Our target was 4-carboxymuconolactone decarboxylase from Spirosoma, with this sequence: MNFFVGESTFDRGMHVRRMVLGDAHVDKANDQINELTADFQQFITHYAWGEIWTRPGLSKPNRSLITLAMLIALNRKTEFQMHVRAALNNGVSAAEIKEVIMQSALYCGLPAANEAFHLASEIVNQQP

The starting nanobody, numbered sequentially along its chain, was: EVQLVESGGGLVQAGGSLRLSCVASGITIKRNWMAWYRQPPGNERDWVATISSGGTDYADSVKGRFTVSRDNAKNTLYLQMNSLEPEDTATYYCWDDRNNIWGQGTLVTVSS

Structure prediction before any mutation:
Amino acid sequence: MNFFVGESTFDRGMHVRRMVLGDAHVDKANDQINELTADFQQFITHYAWGEIWTRPGLSKPNRSLITLAMLIALNRKTEFQMHVRAALNNGVSAAEIKEVIMQSALYCGLPAANEAFHLASEIVNQQP
Amino acid sequence: EVQLVESGGGLVQAGGSLRLSCVASGITIKRNWMAWYRQPPGNERDWVATISSGGTDYADSVKGRFTVSRDNAKNTLYLQMNSLEPEDTATYYCWDDRNNIWGQGTLVTVSS
Repeated sequence: MNFFVGESTFDRGMHVRRMVLGDAHVDKANDQINELTADFQQFITHYAWGEIWTRPGLSKPNRSLITLAMLIALNRKTEFQMHVRAALNNGVSAAEIKEVIMQSALYCGLPAANEAFHLASEIVNQQP
Repeated sequence: EVQLVESGGGLVQAGGSLRLSCVASGITIKRNWMAWYRQPPGNERDWVATISSGGTDYADSVKGRFTVSRDNAKNTLYLQMNSLEPEDTATYYCWDDRNNIWGQGTLVTVSS
């Protein structure tokens, strides 16, 4: 049973966002909010983090694994590297990240997987 | 058998402290997202605190008073509750995200 916090979906989303991405990352993103971007930032926190990431059907580690695969496929290098760090925070092992990249070689191609290994290595090698 | 068992609840005067424990068996909680929730009498279950590999987070109502932690060697999650108030009266539950399991709950009653 996965209970919604008695506050708004936005408030729950912000807690999840900070735990997954880190306070420094979220503080920087919030500091950059302006009139053009404010509605979109609210939508991200509400929908992505408050509605999707809180659904009980997949655990946080599994959600990180599928997110990594999609970011490889979309060639989103900065987001991929950020989400490698998030995956480790969510309890994903380096071995599991390796398997995601190996699987992505089949469906995304060897050059994409090679780049993903390079980017992931930078984060994994920072681990204690 | 996979289970979470909370303990450490009881009756305490306002301003007092309690430490709740949640012992996991049949699973390893290392690196898991785990959380404490509470259900006040007659109300829905509210989030209290979360711990993951990357840190901890707290509901605004308990920040500065409650601390979540875990001991991987004992496979146990803790909630240290200080400066307790009558509004903290609730049944406290632990939850493990990876396995989507809950404990049975432990009752905390804070008297005036």

Every structure and outcome here came from a computational model, so these are plausible predictions that nobody has verified by measurement.

The first mutant combined G54Q in CDR2 with D97N in CDR3, which presumably made it a far poorer binder than the incumbent, our starting design. The model could not place it reliably. Binder G54 had only grazed target N89, but D97 had nestled against target S59 and K60, with a salt bridge to that lysine and a hydrogen bond to its backbone. Asparagine is similar in shape but uncharged, so I suspected the lost salt bridge.

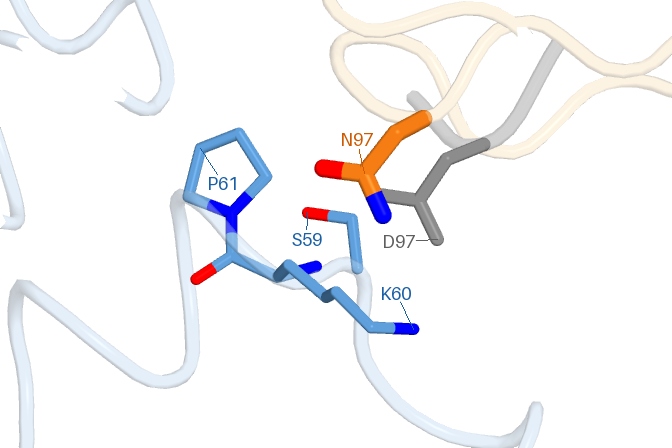
D97N is shown by target S59, K60 and P61, with the old side chain gray, the new one orange and target residues blue. These views use one predicted model apiece and draw its polar contacts as dashes; the text counts only contacts that most of the models share.

With Y58L in CDR2 and D97N in place, predicted binding fell steeply. Again no dependable pose emerged. Binder Y58 had merely brushed target H15, so the repeated loss of the charge facing target K60 seemed the likelier cause.

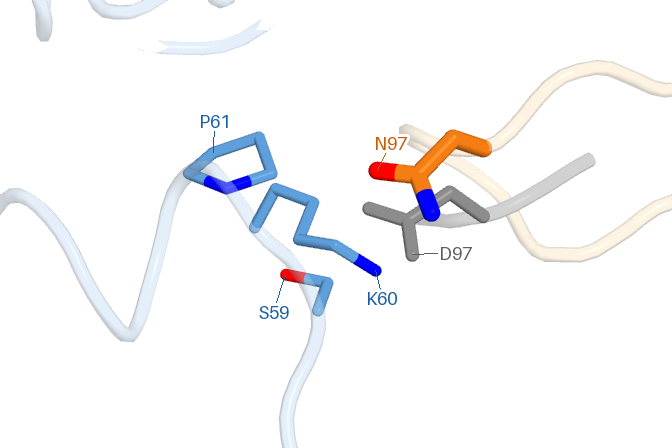
D97N is shown beside target S59, K60 and P61.

When W33Y in CDR1 and D97H were modeled, the complex was severely destabilized, and its arrangement became uncertain. Binder W33 had spread its broad ring across target V16, M19, V20 and K60. Tyrosine offers less hydrophobic surface, and histidine cannot supply a negative charge, so either swap could have done the damage.

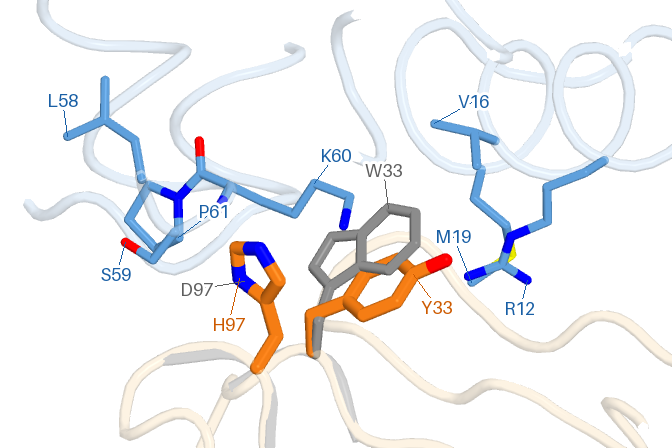
W33Y and D97H are overlaid on the earlier pose, near target V16, M19 and K60.

Following R31E in CDR1 and G55Q in CDR2, predicted affinity was roughly maintained. The glutamine reached target M19, which glycine had hardly met, and hydrogen-bonded to target N89. But the glutamate largely gave up the arginine's contact with target G91, and binder S53 lost its hold on target N89. Gains and losses apparently canceled, and the incumbent stayed.

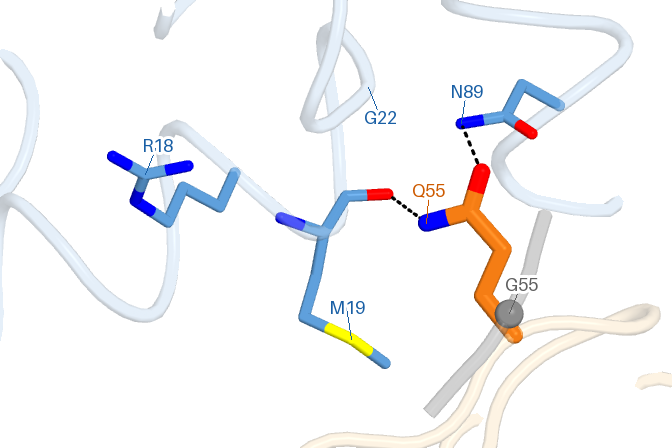
G55Q is shown with target R18, M19, G22 and N89.

For binding the target, S52N in CDR2 with N100Q in CDR3 presumably made the nanobody superior to the incumbent. Binder S52 had only skimmed target M19 and N89, whereas asparagine lay against both and hydrogen-bonded to their backbones. An amide can do this from a little farther out than a serine hydroxyl. Binder residue 100 went from grazing target P56 to resting on target S59. Extra reach may have helped at both sites, and this mutant became the incumbent.

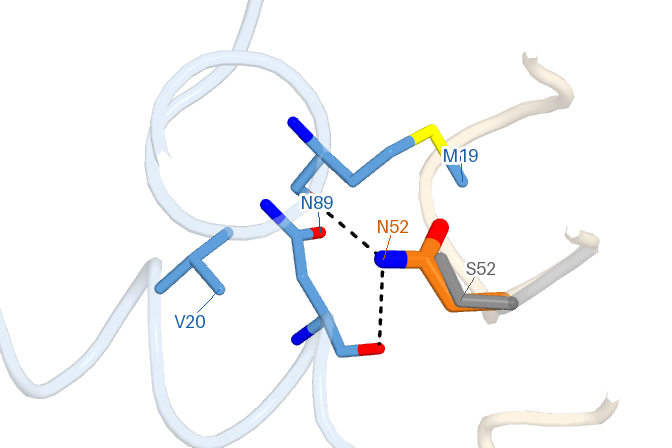
S52N is shown with target M19, V20 and N89.

With the CDR2 swaps T50F and D57S in place, modeled binding fell. Phenylalanine added target V16 to the threonine's contact with target M19. Serine kept the aspartate's hydrogen bond to target H15 but no longer packed against that ring. Perhaps that loss outweighed the new hydrophobic contact, or perhaps phenylalanine fitted awkwardly. The pair could not tell us which.

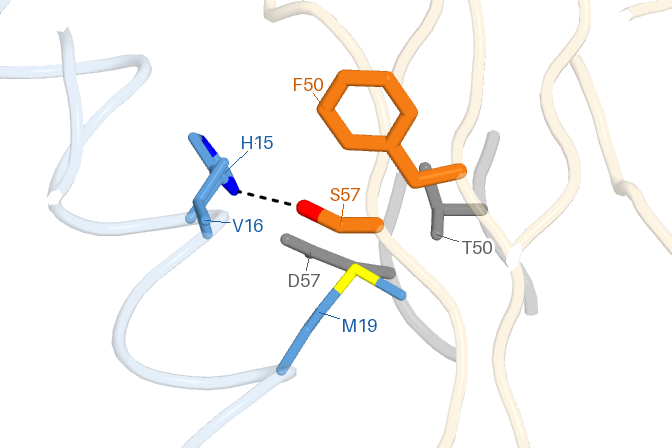
T50F and D57S are shown with target H15, V16 and M19.

When D97Q and R98W were modeled together in CDR3, the complex was badly destabilized. No trustworthy pose remained. Binder R98 had lain against target P61, hydrogen-bonded to the backbone of target G91 and formed a salt bridge with target E96. These neutral replacements could pair with neither target K60 nor E96, which probably cost the loop its electrostatic anchorage.

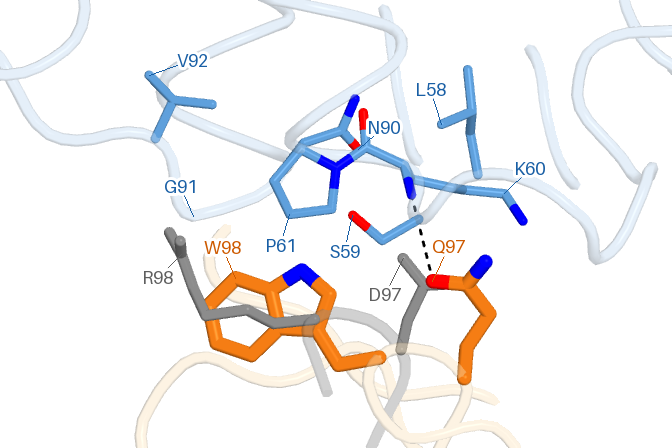
D97Q and R98W are shown near target K60, P61 and G91.

Following S53N in CDR2 and Q100R, predicted affinity increased over the incumbent's. Asparagine preserved what serine had been doing, including hydrogen bonds to the backbones of target L88 and N89. Arginine kept the contact with target S59 and added hydrogen bonds to the backbone of target P56 and G57. Its long side chain ends in hydrogen-bond donors that suit a loop's exposed carbonyls, making it the more evident explanation, though it was not tested alone. Binder T50 also gained a hydrogen bond to target H15. Both swaps were carried forward.

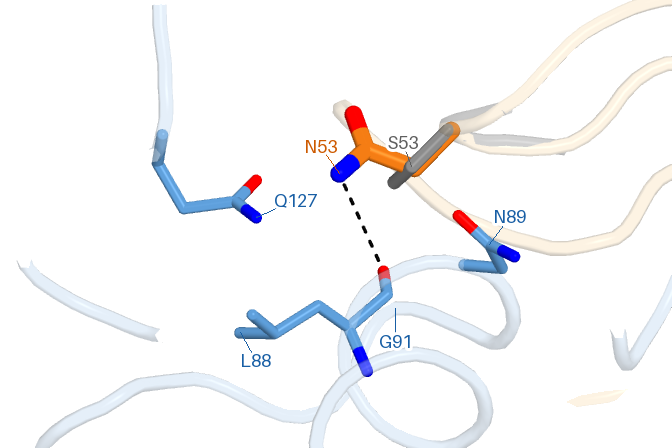
S53N is shown with target L88, N89 and G91.

As for N32Q in CDR1 with T50K, the pair presumably gave a better binder than the incumbent. Binder N32 had made no lasting contact, while the longer glutamine hydrogen-bonded to the backbone of target G91. Lysine, however, surrendered the threonine's hydrogen bond to target H15 and its packing on H15 and M19.

The pose also shifted. Binder W33 traded target V16 for N90, and the framework let go of target M1 and F3. Framework W47 gained a hydrogen bond to target E7, although binder D46 came near that same acid, a potential repulsion. The benefit may have come from the glutamine or from this reseating. This mutant took over as the incumbent.

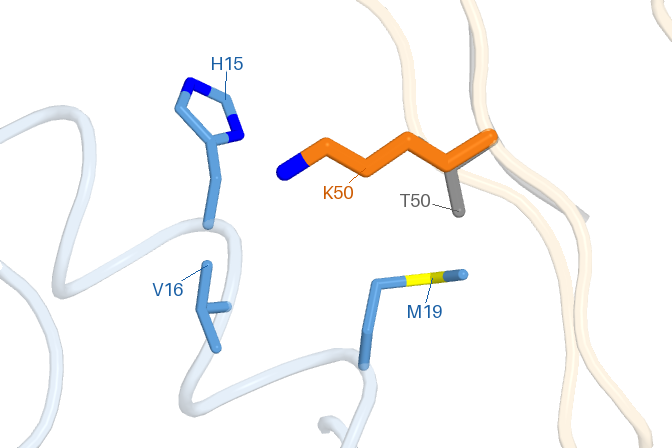
T50K is shown with target H15, V16 and M19.

With G55A and D97E in place, computed binding fell. Alanine, like glycine, scarcely met target M19, and glutamate retained the aspartate's interactions with target S59 and K60, including the salt bridge. The contacts did not explain the decline, but keeping the acid evidently did not guarantee a harmless pair of swaps.

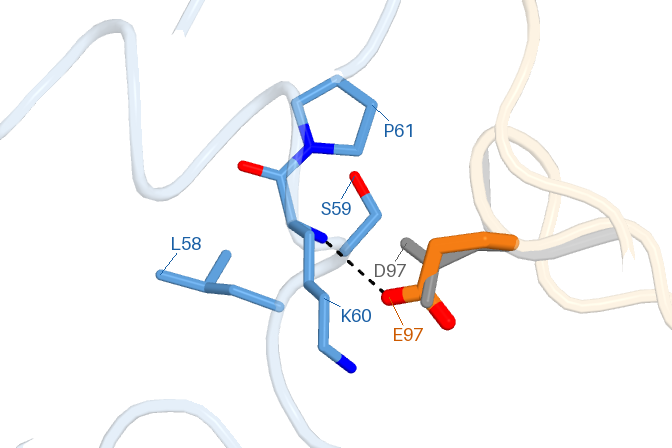
D97E is shown with target L58, S59, K60 and P61.

When I51G and N53D were modeled in CDR2, the complex was greatly destabilized, with no convincing placement of the binder. Binder I51 had hardly contacted target M19, but such a residue often braces the nanobody's own fold, and glycine may have loosened it. Aspartate also lacks the side-chain donor that binder N53 could offer the backbone of target L88.

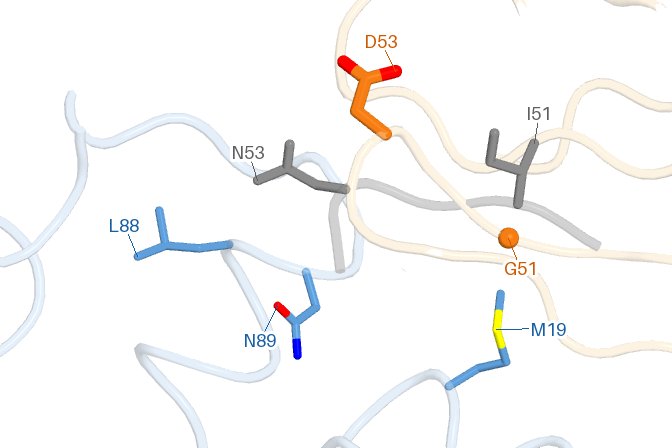
I51G and N53D are overlaid on the earlier pose, near target M19, L88 and N89.

Following G55W and D57S, predicted affinity decreased sharply, and the model found no reliable pose. Tryptophan put a large ring where glycine had sat lightly beside target M19, possibly crowding the CDR2 turn. Serine again removed the aspartate that had lain against target H15 and M19, and may have shared the blame.

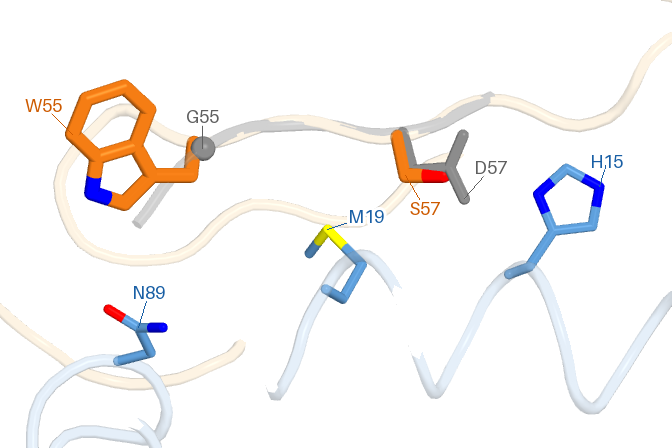
G55W and D57S are overlaid on the earlier pose, near target H15, M19 and N89.

For target binding, G54R with D57E presumably left the nanobody far inferior to the incumbent. The arginine looked productive, forming a salt bridge with target D23 and a hydrogen bond to the backbone of target R18, and resting on target G22 and N89. Glutamate kept the aspartate's contacts with target H15 and M19 but brought its charge close to target D23. That repulsion, or strain from replacing a flexible glycine, may have outweighed the additions.

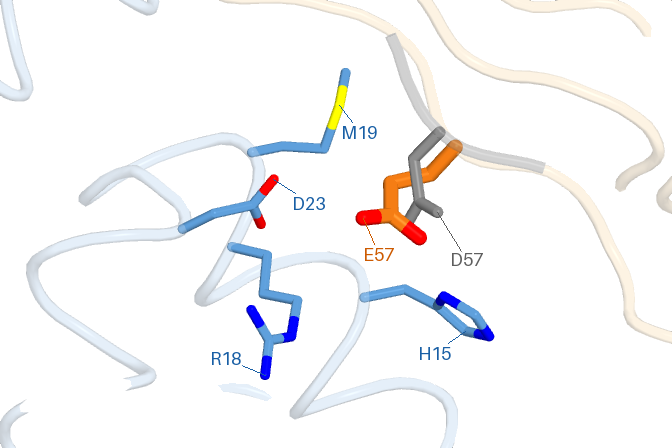
D57E is shown with target H15, R18, M19 and D23.

With G55I and D97Y in place, predicted binding dropped a long way. The nanobody adopted a different pose, with the tyrosine on target F10, D11 and M14, and the isoleucine on target E35 and A38. Losing the pairing with target K60 plausibly released it from its original site, and the new contacts did not compensate.

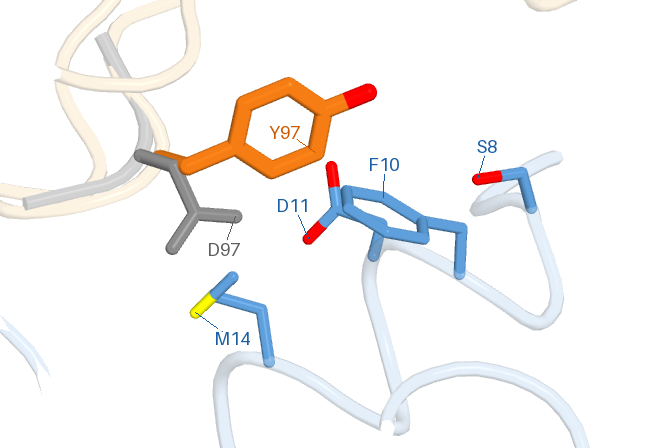
D97Y is shown near target F10, D11 and M14, with the old binder laid onto the new pose.

When G54Y and G55L were modeled, the complex was heavily destabilized and could not be positioned with confidence. The glycines had made only glancing contact with target N89 and M19, so there was little direct interaction to lose. More likely, bulky side chains at both positions crowded or distorted the turn that presented binder N52 and N53.

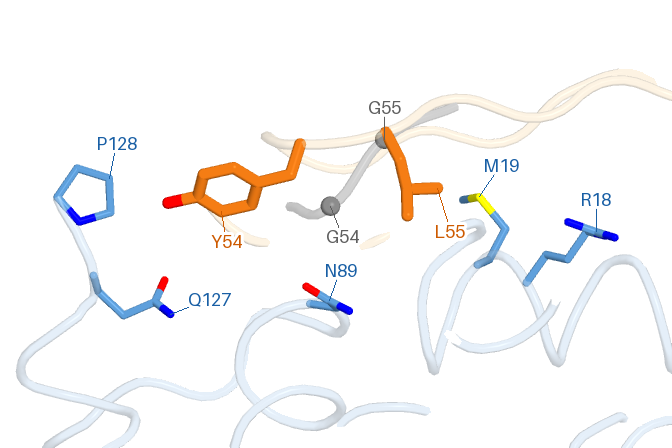
G54Y and G55L are overlaid on the earlier pose, near target R18, M19 and N89.

Following K50M and D97Y, predicted affinity decreased greatly relative to the incumbent. Methionine settled against target F4 and M19, where lysine had made little contact, but binder W47 lost its hydrogen bond to target E7. Tyrosine still leaned on target K60, without the salt bridge or the backbone hydrogen bond. Hydrophobic packing apparently could not replace those polar interactions.

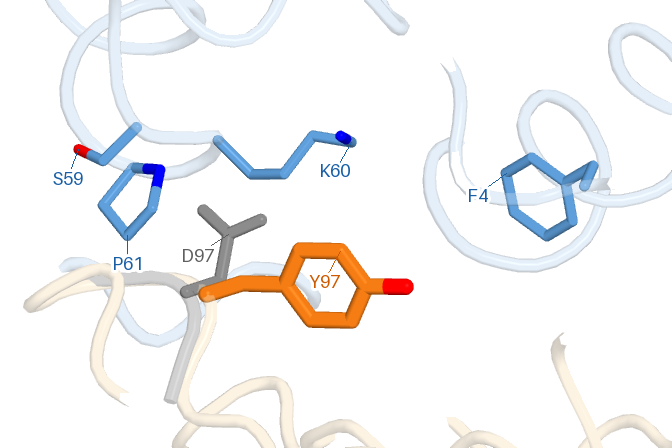
D97Y is shown with target F4, S59, K60 and P61.

As a binder, the mutant carrying Q32S and D97N was presumably far weaker than the incumbent. It had no credible pose. Serine was probably too short to reach the backbone of target G91 as glutamine had, and asparagine once more removed the charge facing target K60.

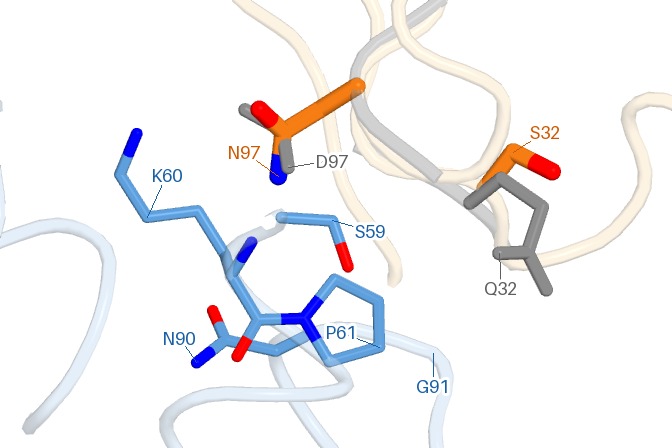
Q32S and D97N are overlaid on the earlier pose, near target K60, N90 and G91.

The best design overall therefore carried N32Q, T50K, S52N, S53N and N100R, the last by way of glutamine. It had a confidently modeled interface and was predicted to bind far better than the start. Its sequence was: EVQLVESGGGLVQAGGSLRLSCVASGITIKRQWMAWYRQPPGNERDWVAKINNGGTDYADSVKGRFTVSRDNAKNTLYLQMNSLEPEDTATYYCWDDRNRIWGQGTLVTVSS

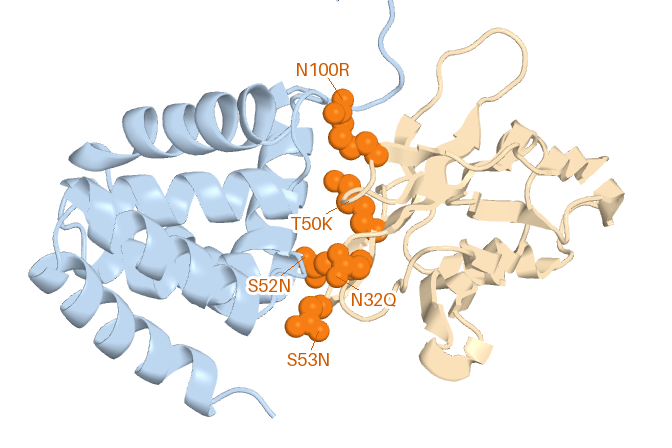
The whole final complex is shown with the target pale blue, the binder pale orange and side chains that differ from the start as orange spheres.

So what did this target want? Above all, the predictions favored aspartate at binder position 97, facing target K60. Every mutant that neutralized it fared far worse, although each carried another swap too. Beside it, the favored designs kept binder R98 paired with target E96, W33 over the hydrophobic patch at target M19 and V20, and D57 and W47 against target H15.

The predicted gains came with polar side chains that reached the target's backbone: glutamine at binder position 32 for target G91, asparagines at 52 and 53 for target M19, L88 and N89, and arginine at 100 for target P56 and G57. Lysine at binder position 50 accompanied a gain, but its own contribution remained unclear.

The predictions argued against bulky hydrophobic replacements for binder glycines 54 and 55, though glutamine at 55 was tolerated in one pairing. They also disfavored the mutants that stripped binder I51 down to glycine, put an acid at 53, or extended the acid at 57 toward target D23. Overall, they favored preserving the charge pairs and the CDR2 turn while adding hydrogen bonds to the target's backbone.